A methionine in a loop, near a histidine and a phenylalanine, marks the binding site on this target, a DUF192 domain-containing protein from Halobacteria. An 85-residue minibinder meets the site with its first and fourth helices.

Target sequence: MYPLDDTPFVHVEHRRNGTARTLASDVEVADGFLSKSLGLMFRRKIRDDYGLVFEFDSPDRRSLHMMFVPFPIDALWLVGEEVTKKKRLRGWVGIGFGLADRIVELPAGAADDVERGDTVRLVE

Starting binder: DEQLERDIVNVSVDQLKILKQVYQAKGWSTDTIDELISIVKNNDAKEVLKRLYEVREQIKDSEKKADRIAFTAINILIVRFGLLQ

All structures and binding outcomes here are computed, not measured. Each trial makes replacements in the template, meaning the best binder so far.

## Trial 1: Arg80Trp

Arg80, on the binder's helix 4, rests against target Ile95. If Arg80Trp were the only change, would binding remain the same?

Prediction: No, it would increase greatly. Trp80 keeps that contact, adds target His65 and Met67, and hydrogen-bonds to the Val93 backbone. Its ring probably suits the site by offering both a broad surface and a donor. Trp80 joins the template.

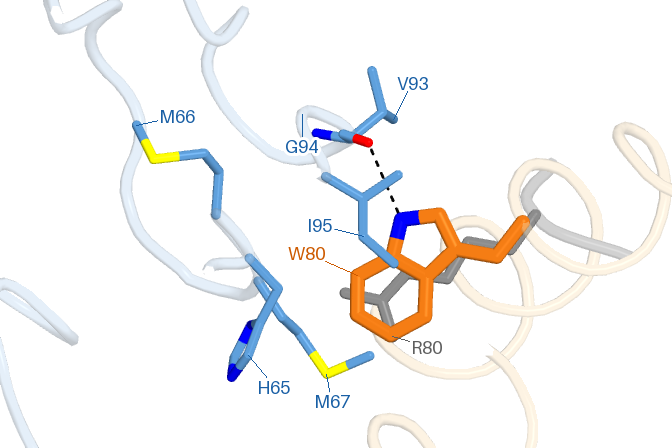
Arg80Trp, with the old side chain gray, the new one orange, and target His65, Met66, Met67, Val93, Gly94 and Ile95 blue. Throughout, dashed lines are the polar contacts of just the one model drawn; the text follows the consensus of the predictions, so the two can differ.

## Trial 2: Trp80Leu

How does binding shift, if at all, when Trp80Leu removes the ring touching target His65, Met67, Val93 and Ile95?

Prediction: It shifts downward. Leu80 reaches only Ile95, suggesting that hydrophobicity cannot replace tryptophan's reach and hydrogen bond.

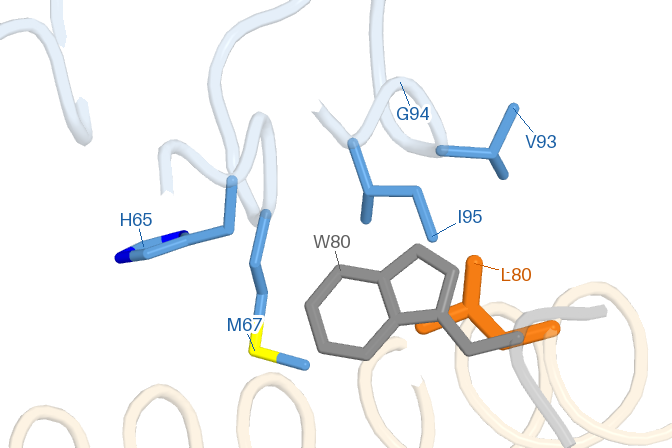
Trp80Leu with target His65, Met67, Val93, Gly94 and Ile95.

## Trial 3: Gln15Phe

Gln15, on helix 1, hydrogen-bonds to target His65 and touches Met67. Would binding suffer with Gln15Phe?

Prediction: Yes, it would. Phe15 meets target Met41, Met67 and Phe68 but loses His65, while binder Leu19 and Ala73 lose contacts. The ring may crowd its neighbours.

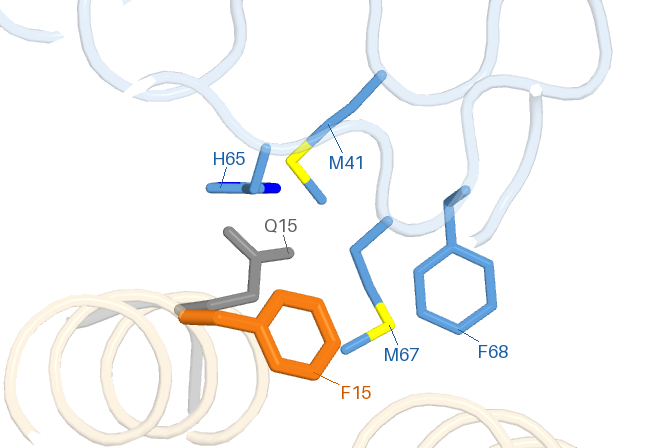
Gln15Phe with target Met41, His65, Met67 and Phe68.

## Trial 4: Thr72Phe

Thr72, on helix 4, lies against target Phe68 and Trp92. Any binding penalty from Thr72Phe?

Prediction: Yes, a penalty. Phe72 finds no stable partner, and binder Ala73 loses target Phe68. The space seems too small for another ring.

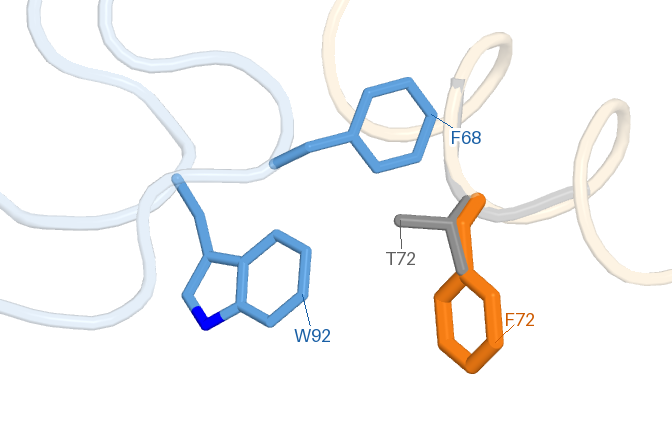
Thr72Phe with target Phe68 and Trp92.

## Trial 5: Val11Ser and Ile76Phe

Val11 (helix 1) touches target His65 and Phe97, and Ile76 (helix 4) touches target Met67, Trp92 and Val93. What are Val11Ser and Ile76Phe likely to do to binding?

Prediction: Likely diminish it sharply. No reliable bound arrangement emerges. Lost hydrophobic surface or added bulk could be responsible.

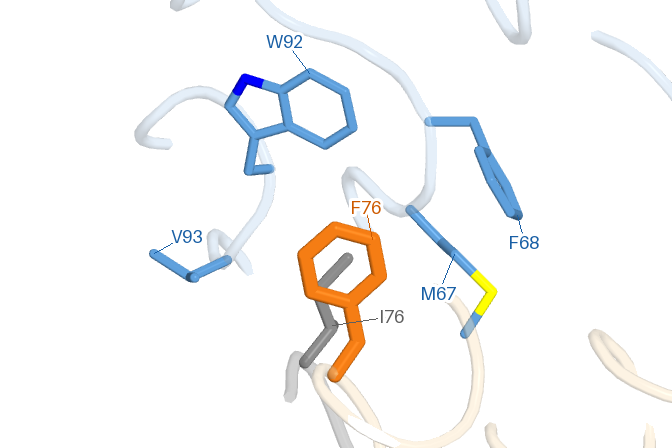
Ile76Phe with target Met67, Phe68, Trp92 and Val93.

## Trial 6: Asp7Trp and Leu19Val

On helix 1, Asp7 forms a salt bridge with target Arg61 and touches Phe97, while Leu19 meets target Phe68. With Asp7Trp and Leu19Val, would binding remain the same?

Prediction: No, it would decrease greatly. Trp7 hydrogen-bonds to target Ser63 and touches Ile95 and Phe97, but the salt bridge disappears, and Val19 hardly reaches target Phe68. Either loss may matter.

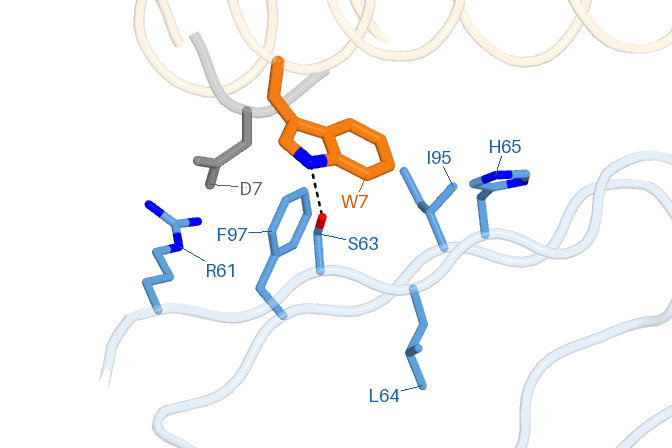
Asp7Trp with target Arg61, Ser63, Leu64, His65, Ile95 and Phe97.

## Trial 7: Leu19Tyr

How does binding shift when Leu19Tyr alters the leucine beside target Phe68?

Prediction: It shifts downward. Tyr19 touches target Met67 and Phe68, but binder Gln15, Ile18 and Ala73 each lose a contact, perhaps displaced by the larger ring.

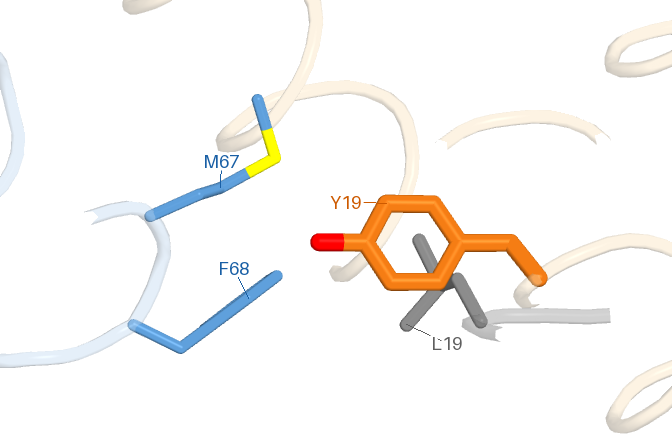
Leu19Tyr with target Met67 and Phe68.

## Trial 8: Gln15Ala

Gln15 lies against target His65 and Met67, hydrogen-bonding to the histidine. Would binding suffer with Gln15Ala?

Prediction: No, it would improve greatly. Ala15 touches both without the hydrogen bond, and binder Ile18 and Val22 gain target Met41 and Phe42, respectively. A small residue probably lets the helix settle closer, consistent with phenylalanine's penalty. Ala15 joins the template.

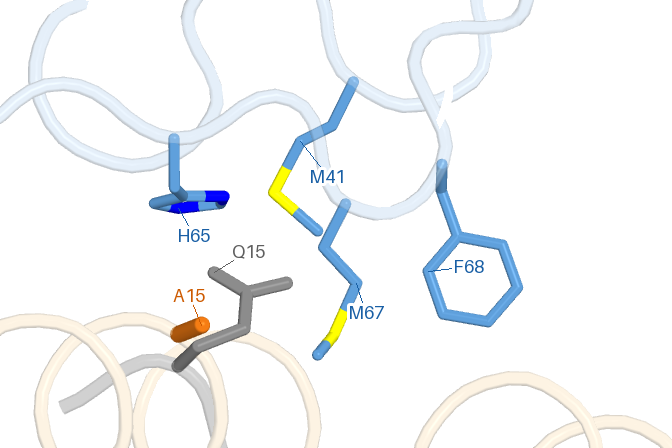
Gln15Ala with target Met41, His65, Met67 and Phe68.

## Trial 9: Ile76Met

Ile76 sits among target Met67, Trp92 and Val93. Any binding penalty from Ile76Met?

Prediction: Yes, a penalty. Met76 has the same partners, so contacts do not explain it. The stiffer, branched isoleucine may fit better.

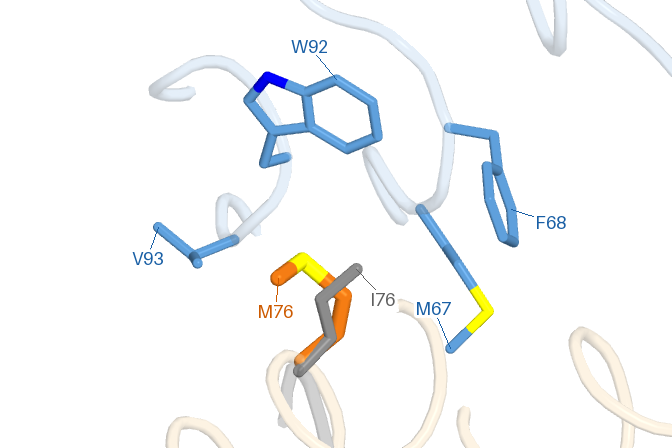
Ile76Met with target Met67, Phe68, Trp92 and Val93.

## Trial 10: Ile69Thr

Ile69, on helix 4, touches target Phe68. What is Ile69Thr likely to do to binding?

Prediction: Likely nothing. Thr69 preserves the contact, so a smaller branched residue apparently suffices. The template keeps isoleucine.

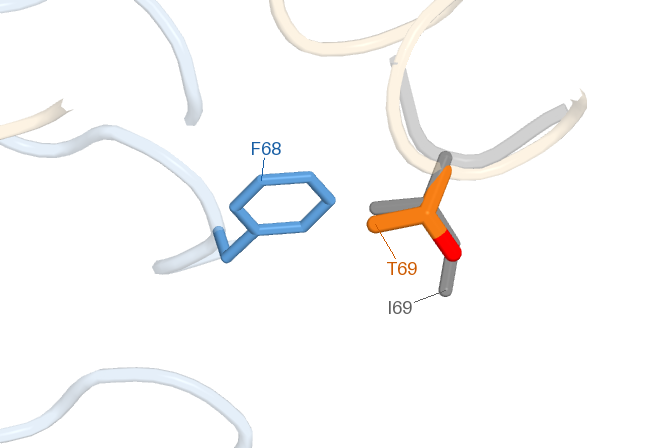
Ile69Thr with target Phe68.

## Trial 11: Leu77Trp

Leu77, on helix 4, leans on target Met67. If Leu77Trp were the only difference, would binding remain the same?

Prediction: No, it would decrease. Trp77 still touches only Met67. The contacts leave the cause unclear, though the bulk may fit poorly.

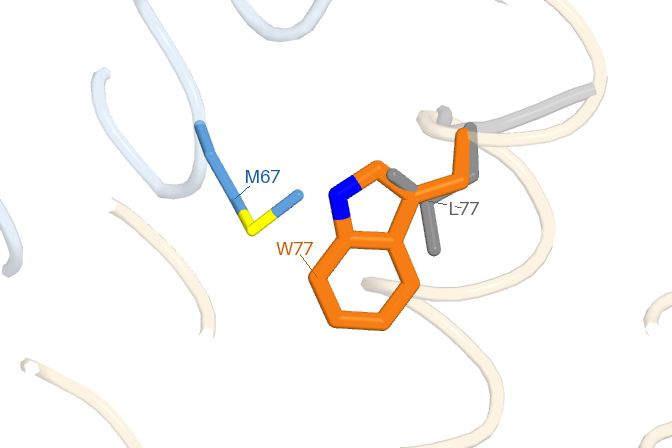
Leu77Trp with target Met67.

## Trial 12: Gln3Glu and Ile8Leu

On helix 1, Gln3 touches target Arg61 and Ile8 touches target Ile95. How does binding shift with Gln3Glu and Ile8Leu?

Prediction: It doesn't shift appreciably. Glu3 gains a salt bridge to target Arg61, while Leu8 only grazes target Ile95 and Phe97. The effects may cancel or both be small. Neither replacement is kept.

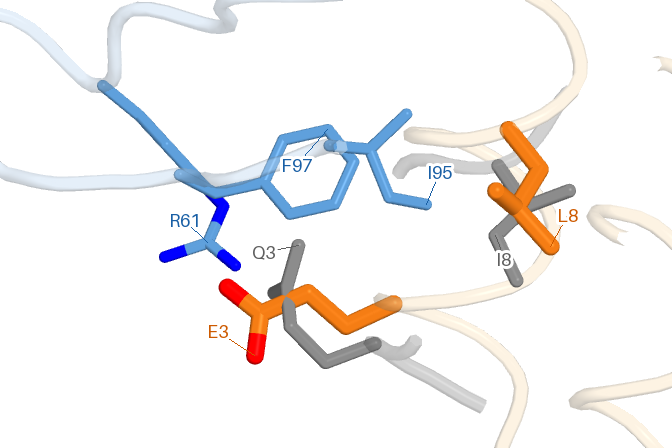
Gln3Glu and Ile8Leu with target Arg61, Ile95 and Phe97.

## Trial 13: Gln21Met

Gln21, on helix 1, brushes target Phe33. Would binding suffer with Gln21Met?

Prediction: No, it would hold steady. Met21 skims target Leu34, probably burying little surface. The template is unchanged.

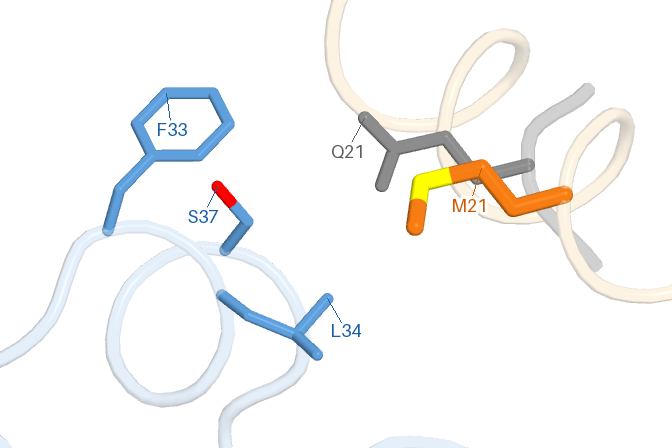
Gln21Met with target Phe33, Leu34 and Ser37.

## Trial 14: Asp7Trp and Ala73Ile

Asp7 pairs with target Arg61 and touches Phe97, while Ala73, on helix 4, meets target Met67. Any binding penalty from Asp7Trp with Ala73Ile?

Prediction: Yes, a large one. Trp7 spreads over target Ser63, Leu64, His65, Ile95 and Phe97 without the salt bridge, and Ile73 scarcely meets target Met67. Both Trp7 variants fare badly, which casts suspicion on it, but neither isolates it.

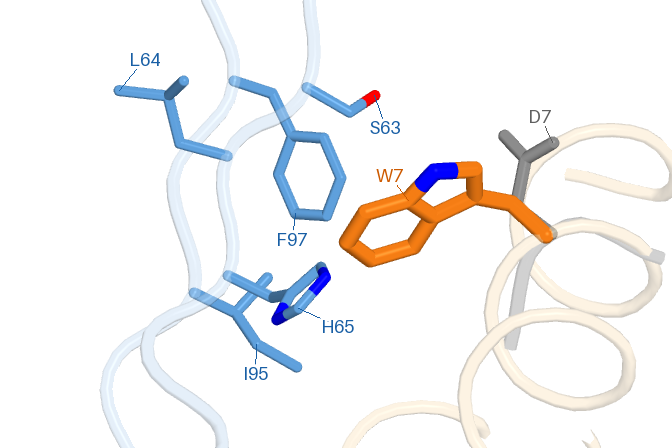
Asp7Trp, with the old binder laid onto the new pose, beside target Ser63, Leu64, His65, Ile95 and Phe97.

## Trial 15: Asp14Gln

Asp14, on helix 1, just reaches target Ser63. What is Asp14Gln likely to do to binding?

Prediction: Likely nothing. Gln14 only brushes target Ser63 and His65, suggesting a peripheral position. Asp14 stays.

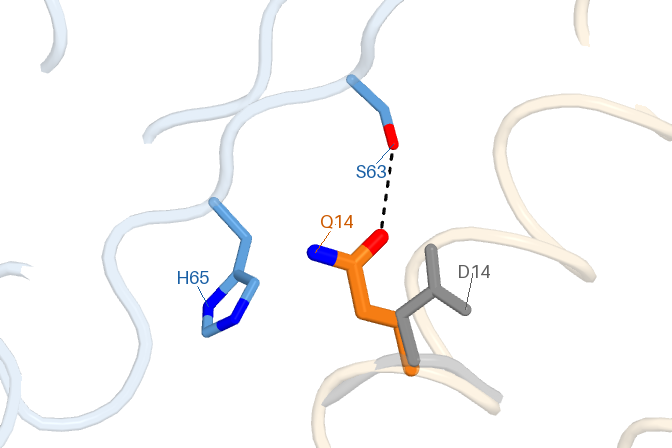
Asp14Gln with target Ser63 and His65.

## Trial 16: Ile18Thr and Gln21Met

On helix 1, Ile18 contacts target Ser37 and Met41, and Gln21 grazes target Phe33. With Ile18Thr and Gln21Met, would binding remain the same?

Prediction: No, it would increase. Thr18 keeps both partners, adds target Leu38 and hydrogen-bonds to the Ser37 backbone. Met21 settles against target Phe33, though binder Val22 loses target Phe42. Since Gln21Met alone changes little, Thr18 probably drives the gain, possibly with help from Met21. Both join the template.

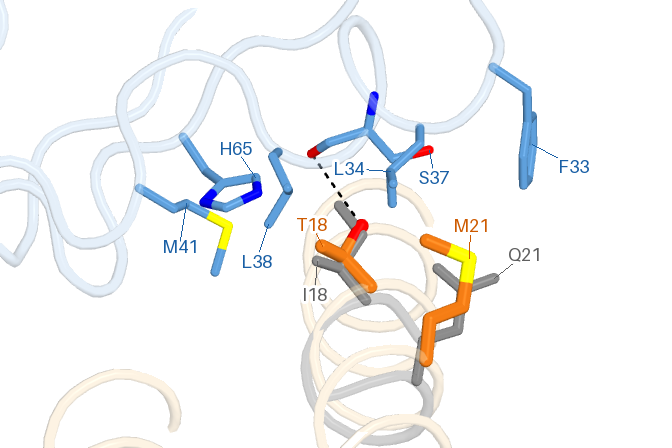
Ile18Thr and Gln21Met with target Phe33, Leu34, Ser37, Leu38, Met41 and His65.

## Trial 17: Val79Tyr

Val79, on helix 4, rests on target Val93. How does binding shift with Val79Tyr?

Prediction: It stays about level. Tyr79 keeps the same partner, so its ring seems to add little. Val79 stays.

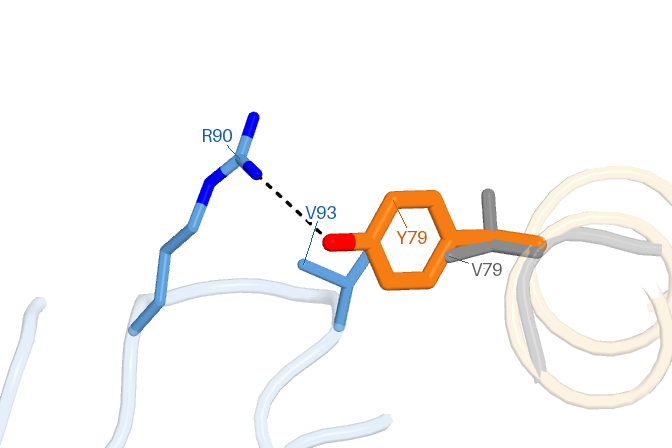
Val79Tyr with target Arg90 and Val93.

## Trial 18: Ala73Asp

Ala73 now touches target Met67 and Phe68. Would binding suffer with Ala73Asp?

Prediction: Yes, severely. Asp73 loses target Met67, and contacts rearrange across the interface, with binder Val11 and Ile69 losing partners while Leu4, Leu19 and Val22 gain them. Burying a charge against this hydrophobic loop is probably costly.

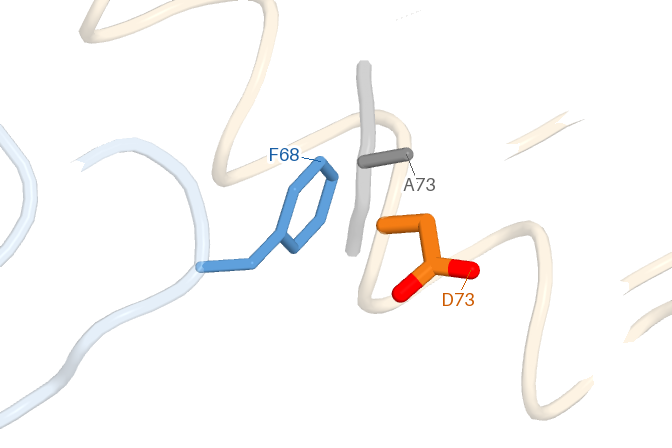
Ala73Asp, with the old binder laid onto the new pose, beside target Phe68.

## Which design ranks best?

The template from trial 16 carries Gln15Ala, Ile18Thr, Gln21Met and Arg80Trp. Its interface is confidently modelled, and its predicted binding is far better than the starting binder's.

Final binder: DEQLERDIVNVSVDALKTLKMVYQAKGWSTDTIDELISIVKNNDAKEVLKRLYEVREQIKDSEKKADRIAFTAINILIVWFGLLQ

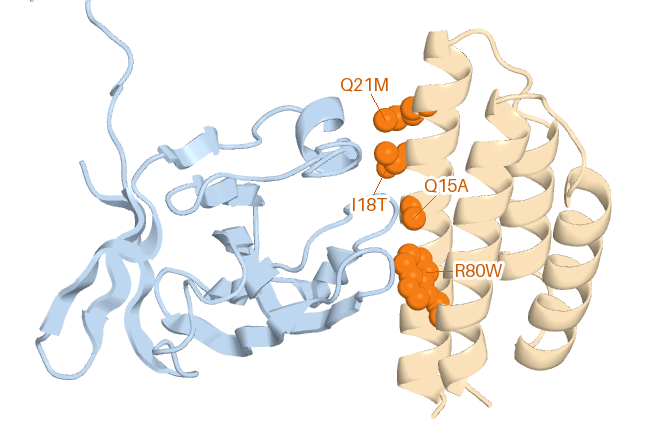
The final complex, with the target pale blue, the binder pale orange and side chains that differ from the start as orange spheres.

## What does this target want from a binder?

The predictions favor a close hydrophobic fit around the target's Met67 and Phe68. On binder helix 4, that means tryptophan at 80 for broad contact and a backbone hydrogen bond, supported by compact Thr72 and Ala73 and aliphatic Ile76 and Leu77.

On helix 1, they favor a small residue at 15, leucine at 19, and a hydrogen-bonding threonine at 18 together with Met21. An acid at 7 facing target Arg61 and a valine at 11 also seem worth keeping, though that evidence comes from paired replacements.

Binder positions 14, 69 and 79 tolerate the replacements tried. Predicted binding falls with aromatic rings at 15, 19, 72 or 77, methionine at 76, leucine at 80 and, especially, a negative charge at 73.